The target was a colicin D immunity protein domain-containing protein from Anaerolineae.

Target sequence: MNEIKRLLNDYLNGLIPSKDFVTQFLALAGRFRDEALDLLSKNPELSTKLEKLFAKHVEGTISESEYQEQWQNLIVQTKQGAEISIKPYSLEEEIISHLFVEADAYREDPKDRRKGLNIGDDELRTEVERTLEALNKSS

Starting minibinder sequence: SKREELIKEAAIRLIKIGVKILRKIQKERGEDVSEGSLTEEGIKLLVRKVAPHMRITERVNVPVEKIFDLVQEVLAED

Co-folded model of the target and the binder:
Amino acid sequence: MNEIKRLLNDYLNGLIPSKDFVTQFLALAGRFRDEALDLLSKNPELSTKLEKLFAKHVEGTISESEYQEQWQNLIVQTKQGAEISIKPYSLEEEIISHLFVEADAYREDPKDRRKGLNIGDDELRTEVERTLEALNKSS
Amino acid sequence: SKREELIKEAAIRLIKIGVKILRKIQKERGEDVSEGSLTEEGIKLLVRKVAPHMRITERVNVPVEKIFDLVQEVLAED
């Protein structure tokens, strides 16, 4: 986490350009330490509940923070009631996941940007600023 | 591979859920799109909801461009 915050600050301070930031950030944040993937596929009831939570999030009937809280509660409840090793996703990991998606969507050349998908430099900067602010509040 | 197929199937399930919801919302709002399609904003939102959900629940970083292409495929199935 400290390495990620440092990278965000270096970008915002103009020390590295957008393309180099994205390359480094995707490498840092793309590494997962959890091994729980196959355990979720073996728990269809939890998978169904998470899909219903996703639906509420897309519909806009719950906020980002409500989605994150309810996601955490579902994982904790399942872990307490079953002998499975599903590690709760931290708030910081959720915040980073949002930026990871935006960084993956970044394209330096406007000609490479697909409508409804890609973002440019201004949008990337805005998302990095929001992410750093959110990470500082959660620490 | 088998794992890649399971990941794709999981993403498609989420996309179909999201498409159904967004189509309903767009129709209720009277948005000017061809039937069965989504606005540019709707597609952008859907990709941003599916990708992080896959990352946190399936622990897989599905490229956003692949999710975008799957969205287009689902929309075309009408």

All structures and binding outcomes described here were computed predictions, not measurements.

In the I25F design, predicted recognition of the target was intact. Binder Ile25, in helix 1, lay against target Glu59, and phenylalanine did the same. The larger ring found no additional partner, and the starting sequence remained the parent.

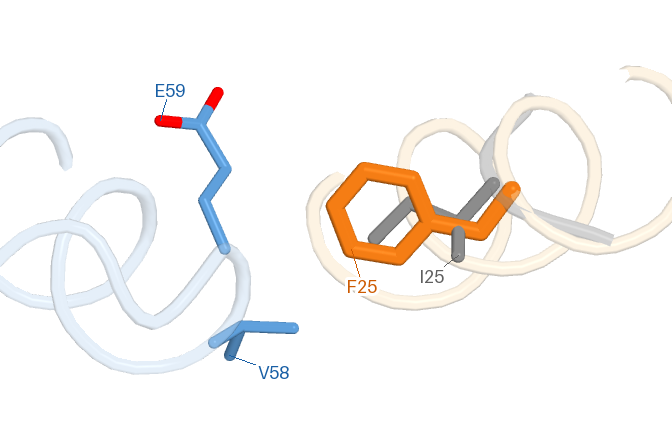
Close-up of I25F near target Val58 and Glu59, with the old side chain in gray, the new one in orange and target residues in blue. Each close-up shows one of several predicted models, with close polar atoms joined by dashes; some don't hold up in repeat predictions, and the text doesn't count them.

With E58Y, predicted affinity for the target improved. Binder Glu58, in helix 2, had rested on target Leu37, whereas tyrosine covered both Leu37 and Leu40. An aromatic ring probably suited this nonpolar patch better than a carboxylate did. Elsewhere, binder Leu6 also reached target Leu37 and binder Arg3 paired with target Glu35, although binder Thr57 lost its packing against target Leu50 and Trp71. This design became the parent.

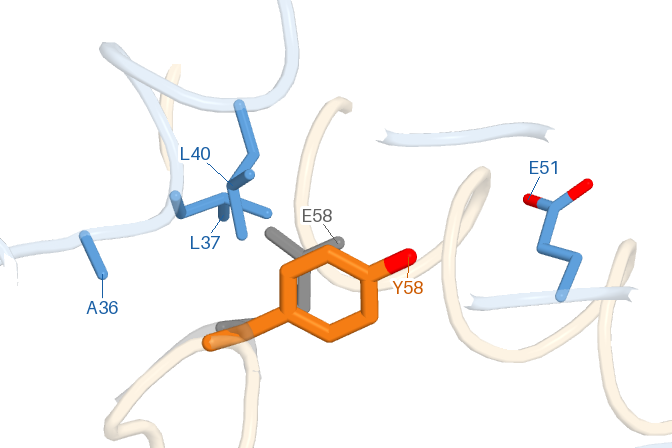
Close-up of E58Y with target Ala36, Leu37, Leu40 and Glu51.

For this binder, E40P was predicted to be binding-neutral. Glu40, in helix 2, had touched target Lys115 and Gly116, and proline retained only the Lys115 contact. Neither the negative charge nor the contact with the glycine appeared essential. The replacement was not kept.

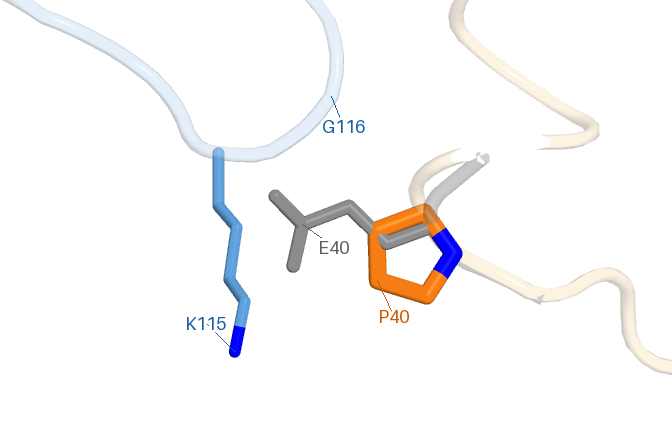
Close-up of E40P with target Lys115 and Gly116.

The I56Y design was predicted to engage the target less strongly than the parent did. Binder Ile56, in helix 2, sat among target Trp71, Tyr89, Glu94 and Ser97. Tyrosine kept Tyr89 and Glu94 and both contacted and hydrogen-bonded to target Tyr67, but it gave up Trp71 and Ser97. A compact, branched side chain may have fitted this partly aromatic site better than a long, flat one, even with the added hydrogen bond. Isoleucine was retained.

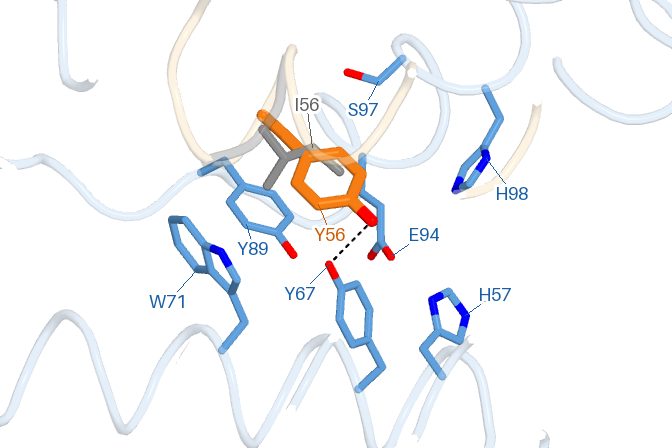
Close-up of I56Y with target residues including Tyr67, Trp71, Tyr89, Glu94 and Ser97.

As a variant of the parent, V47D was a far weaker binder in the prediction. Binder position 47, in helix 2, only grazed target Leu117 as either valine or aspartate, so its own contacts did not explain the loss. Elsewhere, binder Lys44 lost contact with target Gly116, and binder Val64 with target Val101. A charge at a normally nonpolar position may have disturbed the binder's own packing and, through it, the interface. The design was discarded.

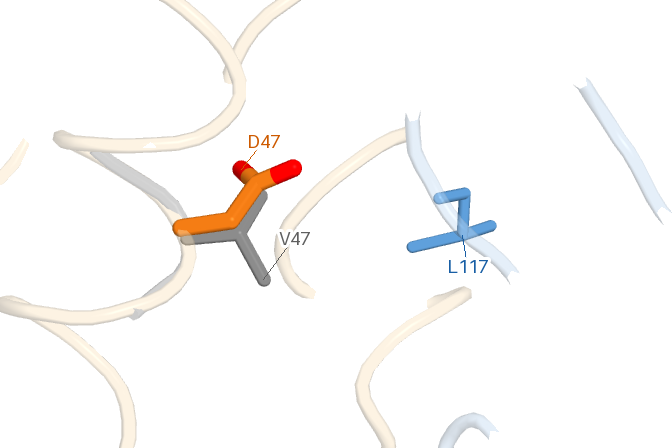
Close-up of V47D with target Leu117.

Carrying I21T, the binder formed a modeled interaction that matched that of the parent. Ile21, in helix 1, had spanned target Ala55, Val58 and Glu59. The smaller threonine no longer reached Ala55 but held the others, while binder Ile25 gained contact with target Glu59. A shorter, more polar branched residue seemed sufficient here, and the parent was unchanged.

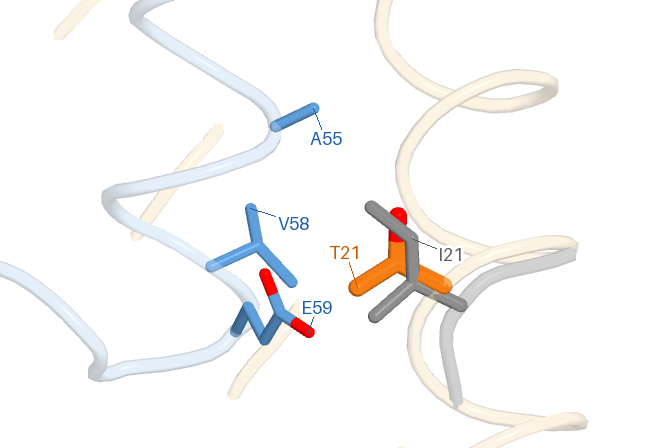
Close-up of I21T with target Ala55, Val58 and Glu59.

In the V60L design, recognition of the target was computed to be preserved. Binder Val60, in the loop after helix 2, lay on target Leu37. Leucine kept this contact and extended to target Glu35, and a backbone hydrogen bond appeared between binder Tyr58 and target Ala36. These additions brought no clear advantage, so valine stayed.

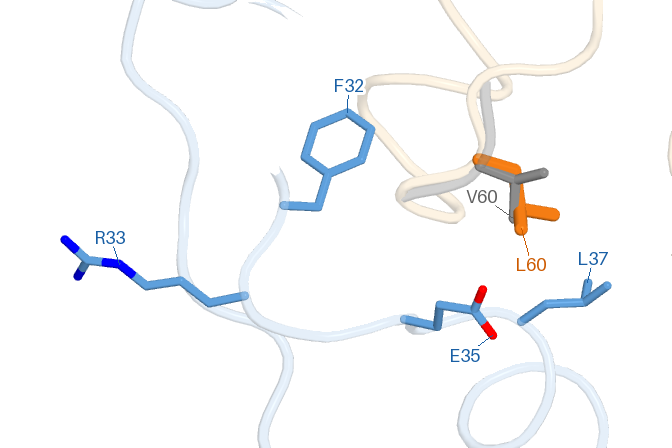
Close-up of V60L with target Phe32, Arg33, Glu35 and Leu37.

With N61L, predicted affinity was maintained. Binder Asn61, in the same loop, contacted target Phe100, and leucine touched both Phe100 and Gly30. Meanwhile, binder Arg55 lost its hydrogen bond to target Ser97, and binder Arg59 its salt bridge to target Asp34. The added nonpolar contact may have been offset by these polar losses. The replacement was not adopted.

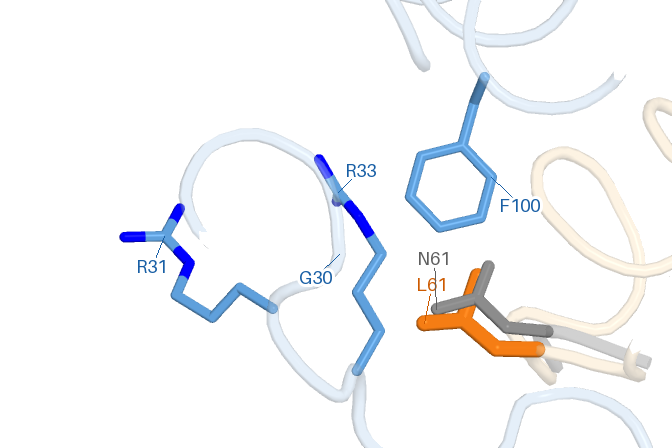
Close-up of N61L with target Gly30, Arg31, Arg33 and Phe100.

F68W neither helped nor hindered predicted binding. Binder Phe68, in helix 3, lay across a target loop at Arg114, Gly116 and Leu117. Tryptophan kept Arg114 and Leu117 but left Gly116, suggesting that the loop could accommodate a larger ring without rewarding it. The parent kept phenylalanine.

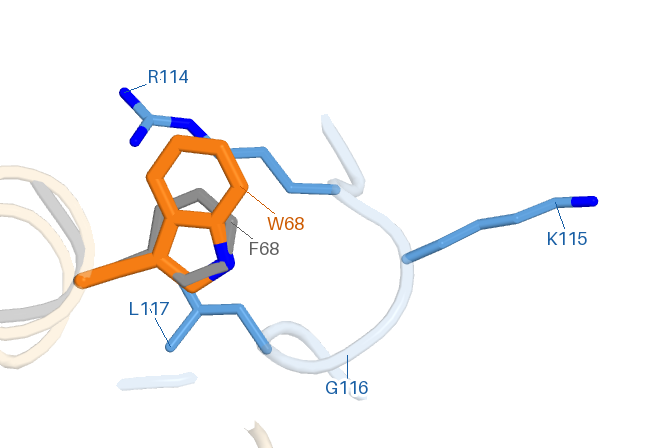
Close-up of F68W with target Arg114, Lys115, Gly116 and Leu117.

The L6I design was expected to engage the target as strongly as the parent did. Both leucine and isoleucine at binder position 6, in helix 1, made nonpolar contact with target Leu37, and the rest of the interface was unchanged. The branching of the side chain appeared to matter little, and leucine was left in place.

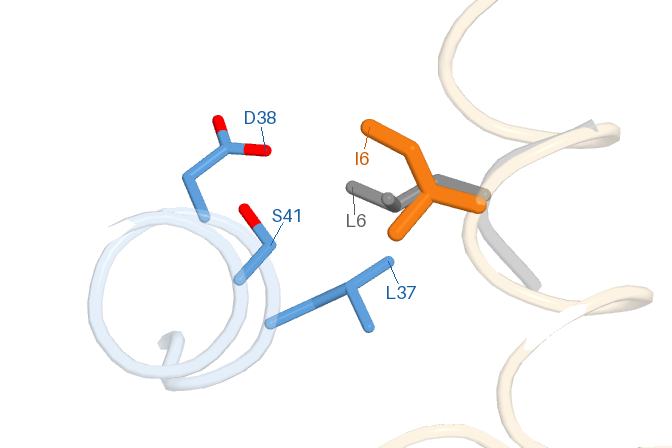
Close-up of L6I with target Leu37, Asp38 and Ser41.

As a variant of the parent, R48K was predicted to be an equally effective binder. Binder Arg48, in helix 2, lay against target Glu102, formed a salt bridge with it and donated a hydrogen bond to the backbone of target Leu117. Lysine preserved the interactions with Glu102 but not the backbone bond, which therefore seemed dispensable while the positive charge remained. Arginine was retained.

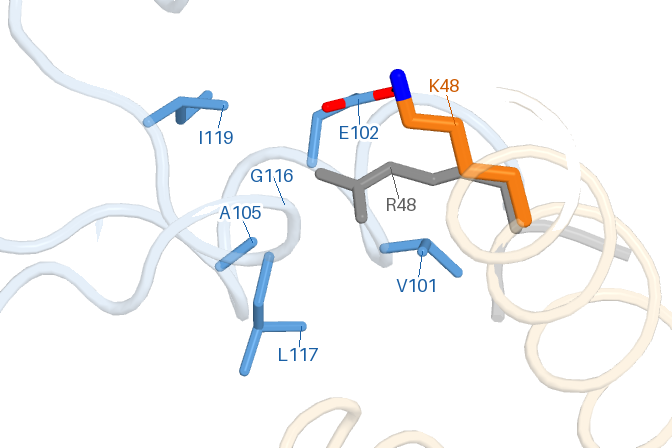
Close-up of R48K with target residues including Val101, Glu102 and Leu117.

Carrying P52L, the binder formed a predicted interaction stronger than that of the parent. Pro52, within helix 2, had contacted target His98 and Val101, whereas leucine lay against Ser97 and His98. Binder Arg48 now touched target Val101, which binder Val64 released, and binder His53 gained contact with target Leu50. Leucine supplies a longer nonpolar side chain and the backbone amide hydrogen that proline lacks, so better packing or a more regular helix may have contributed. This design, carrying E58Y and P52L, became the parent.

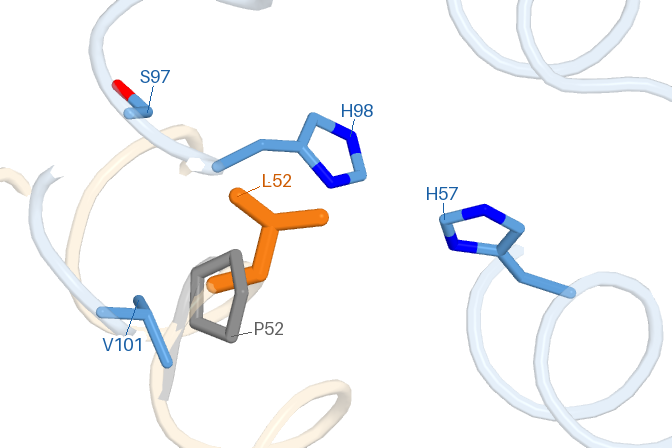
Close-up of P52L with target His57, Ser97, His98 and Val101.

In the A10L design, modeled recognition of the target was unchanged. Binder Ala10, in helix 1, scarcely reached target Leu37, and leucine did no more, so the extra bulk added little to the interface. Binder Arg3 took over the salt bridge to target Asp34 from binder Arg59. The replacement was not carried forward.

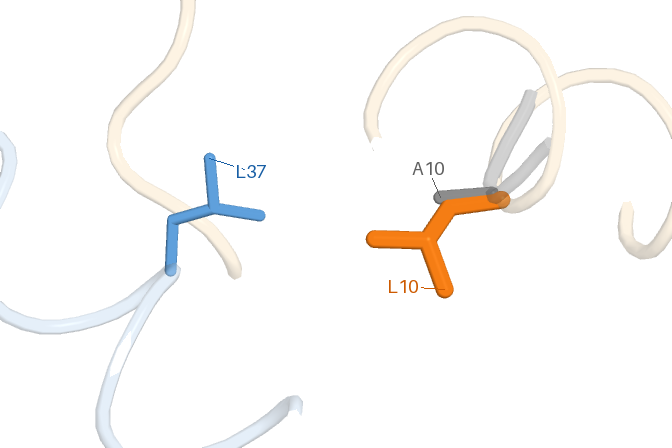
Close-up of A10L with target Leu37.

With K49A, computed affinity held steady. Binder Lys49, in helix 2, had hydrogen-bonded to target His57, lain against His57 and Val58, and formed a salt bridge with target Glu64. Alanine lost all of these and touched target Phe54 instead, while binder Leu45 picked up target Val58. The new nonpolar contacts may have compensated, or the lysine's polar bonds may have been worth little against the cost of shedding water. Lysine remained in the parent.

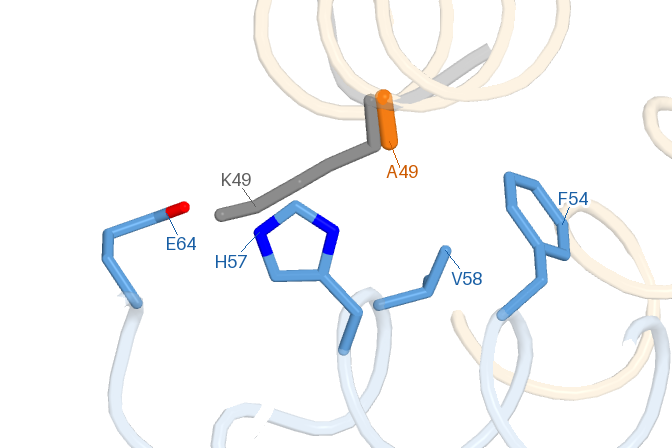
Close-up of K49A with target Phe54, His57, Val58 and Glu64.

For this binder, R48E was predicted to hinder binding severely. Binder Arg48 had contacted target Val101, paired with Glu102 and hydrogen-bonded to the Leu117 backbone. Glutamate made no stable contact with the target, and the binder shifted position, with its Glu40 and Lys44 leaving target Lys115 and Gly116. Since lysine had been tolerated, the likely cause was the exchange of attraction to Glu102 for repulsion. The design was discarded.

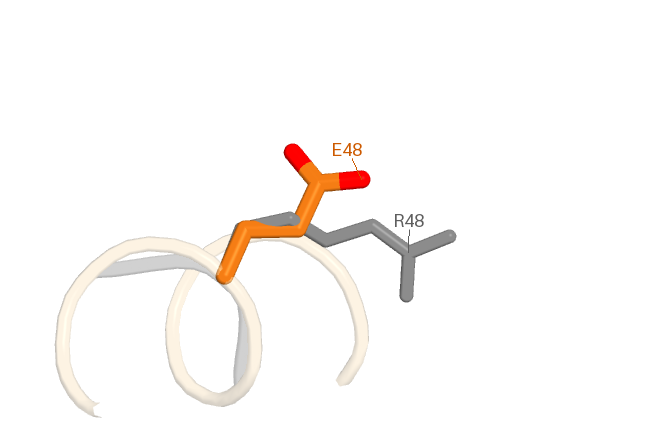
Close-up of R48E, with the parent laid onto the new pose and no target residue near enough to be drawn.

The F68Y design engaged the target about as strongly as the parent did in the model. Tyrosine preserved the contacts of binder Phe68 with target Arg114, Gly116 and Leu117 and added a hydrogen bond to the backbone of target Lys115. Together with F68W, this suggested that the aromatic residues were largely interchangeable here. The replacement was not kept.

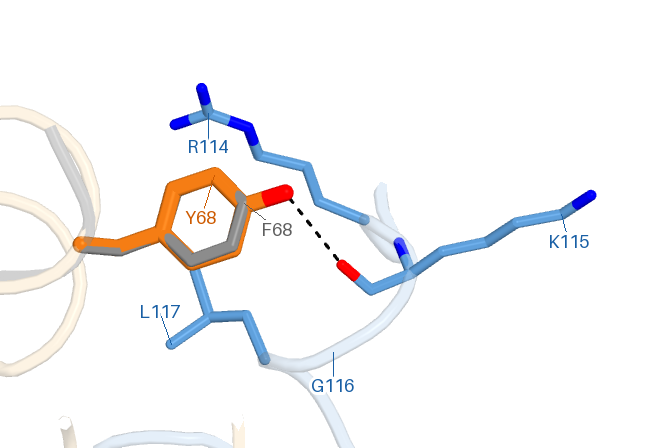
Close-up of F68Y with target Arg114, Lys115, Gly116 and Leu117.

As a variant of the parent, I43S was expected to bind equally well. Binder Ile43, in helix 2, had only brushed target Gly116, whereas serine sat against it and hydrogen-bonded to its backbone. Binder Lys44 also gained a backbone hydrogen bond to that glycine and contact with target Leu117. The contacts did not reveal why these gains made no difference, and isoleucine was retained.

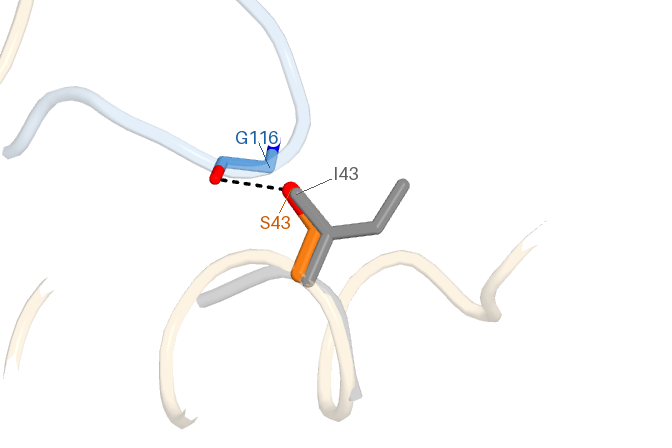
Close-up of I43S with target Gly116.

Carrying L14V, the binder formed a predicted interaction comparable to that of the parent. Leu14, in helix 1, rested on target Phe54, and valine touched both Phe54 and Glu51. Although binder His53 lost its contact with target Leu50 and its hydrogen bond to target Tyr67, the smaller nonpolar residue appeared adequate. The parent was unchanged.

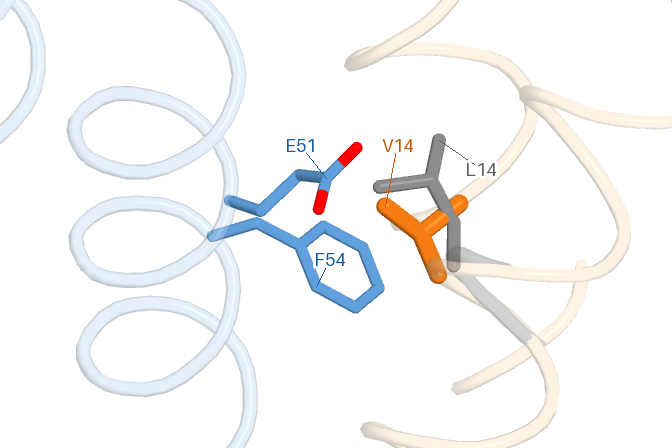
Close-up of L14V with target Glu51 and Phe54.

The best design overall carried E58Y and P52L. It was predicted to bind far better than the starting sequence, and its interface was modeled with confidence.

Final sequence: SKREELIKEAAIRLIKIGVKILRKIQKERGEDVSEGSLTEEGIKLLVRKVALHMRITYRVNVPVEKIFDLVQEVLAED

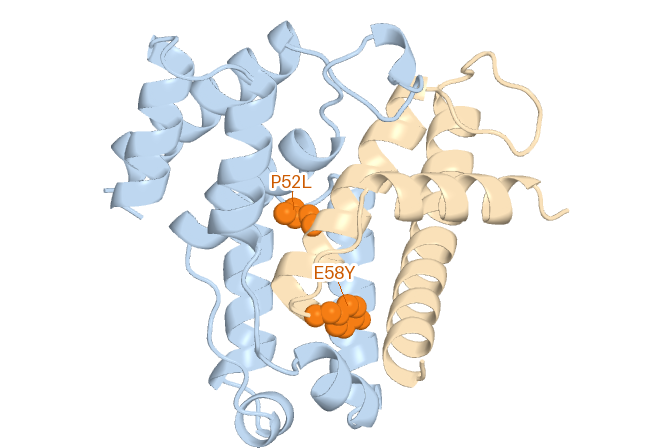
The final complex, with the target in pale blue, the binder in pale orange and the side chains that differ from the start as orange spheres.

The predictions favored an interface centered on binder helix 2, with tyrosine at position 58 over target Leu37 and Leu40, and leucine at 52 against target Ser97 and His98. They also favored arginine or lysine at binder position 48 opposite target Glu102, isoleucine at 56 beside target Tyr89 and Glu94, and nonpolar valine at 47.

The flanking contacts were more permissive. Helix 1 covered target Leu37, Phe54 and Val58 and accepted modest changes at binder positions 6, 14 and 21, while any aromatic residue tried at binder position 68 suited the target loop from Arg114 to Leu117. Binder Arg55 bonded to target Ala29 and Ser97, and binder Glu65 and Asp69 paired with target Arg114, but these positions were never varied, so their importance remained untested.

The predictions disfavored acidic residues at binder positions 47 and 48 most strongly, and tyrosine at 56 to a lesser degree. Extra bulk or an added hydrogen bond along the flanks brought no predicted gain by itself.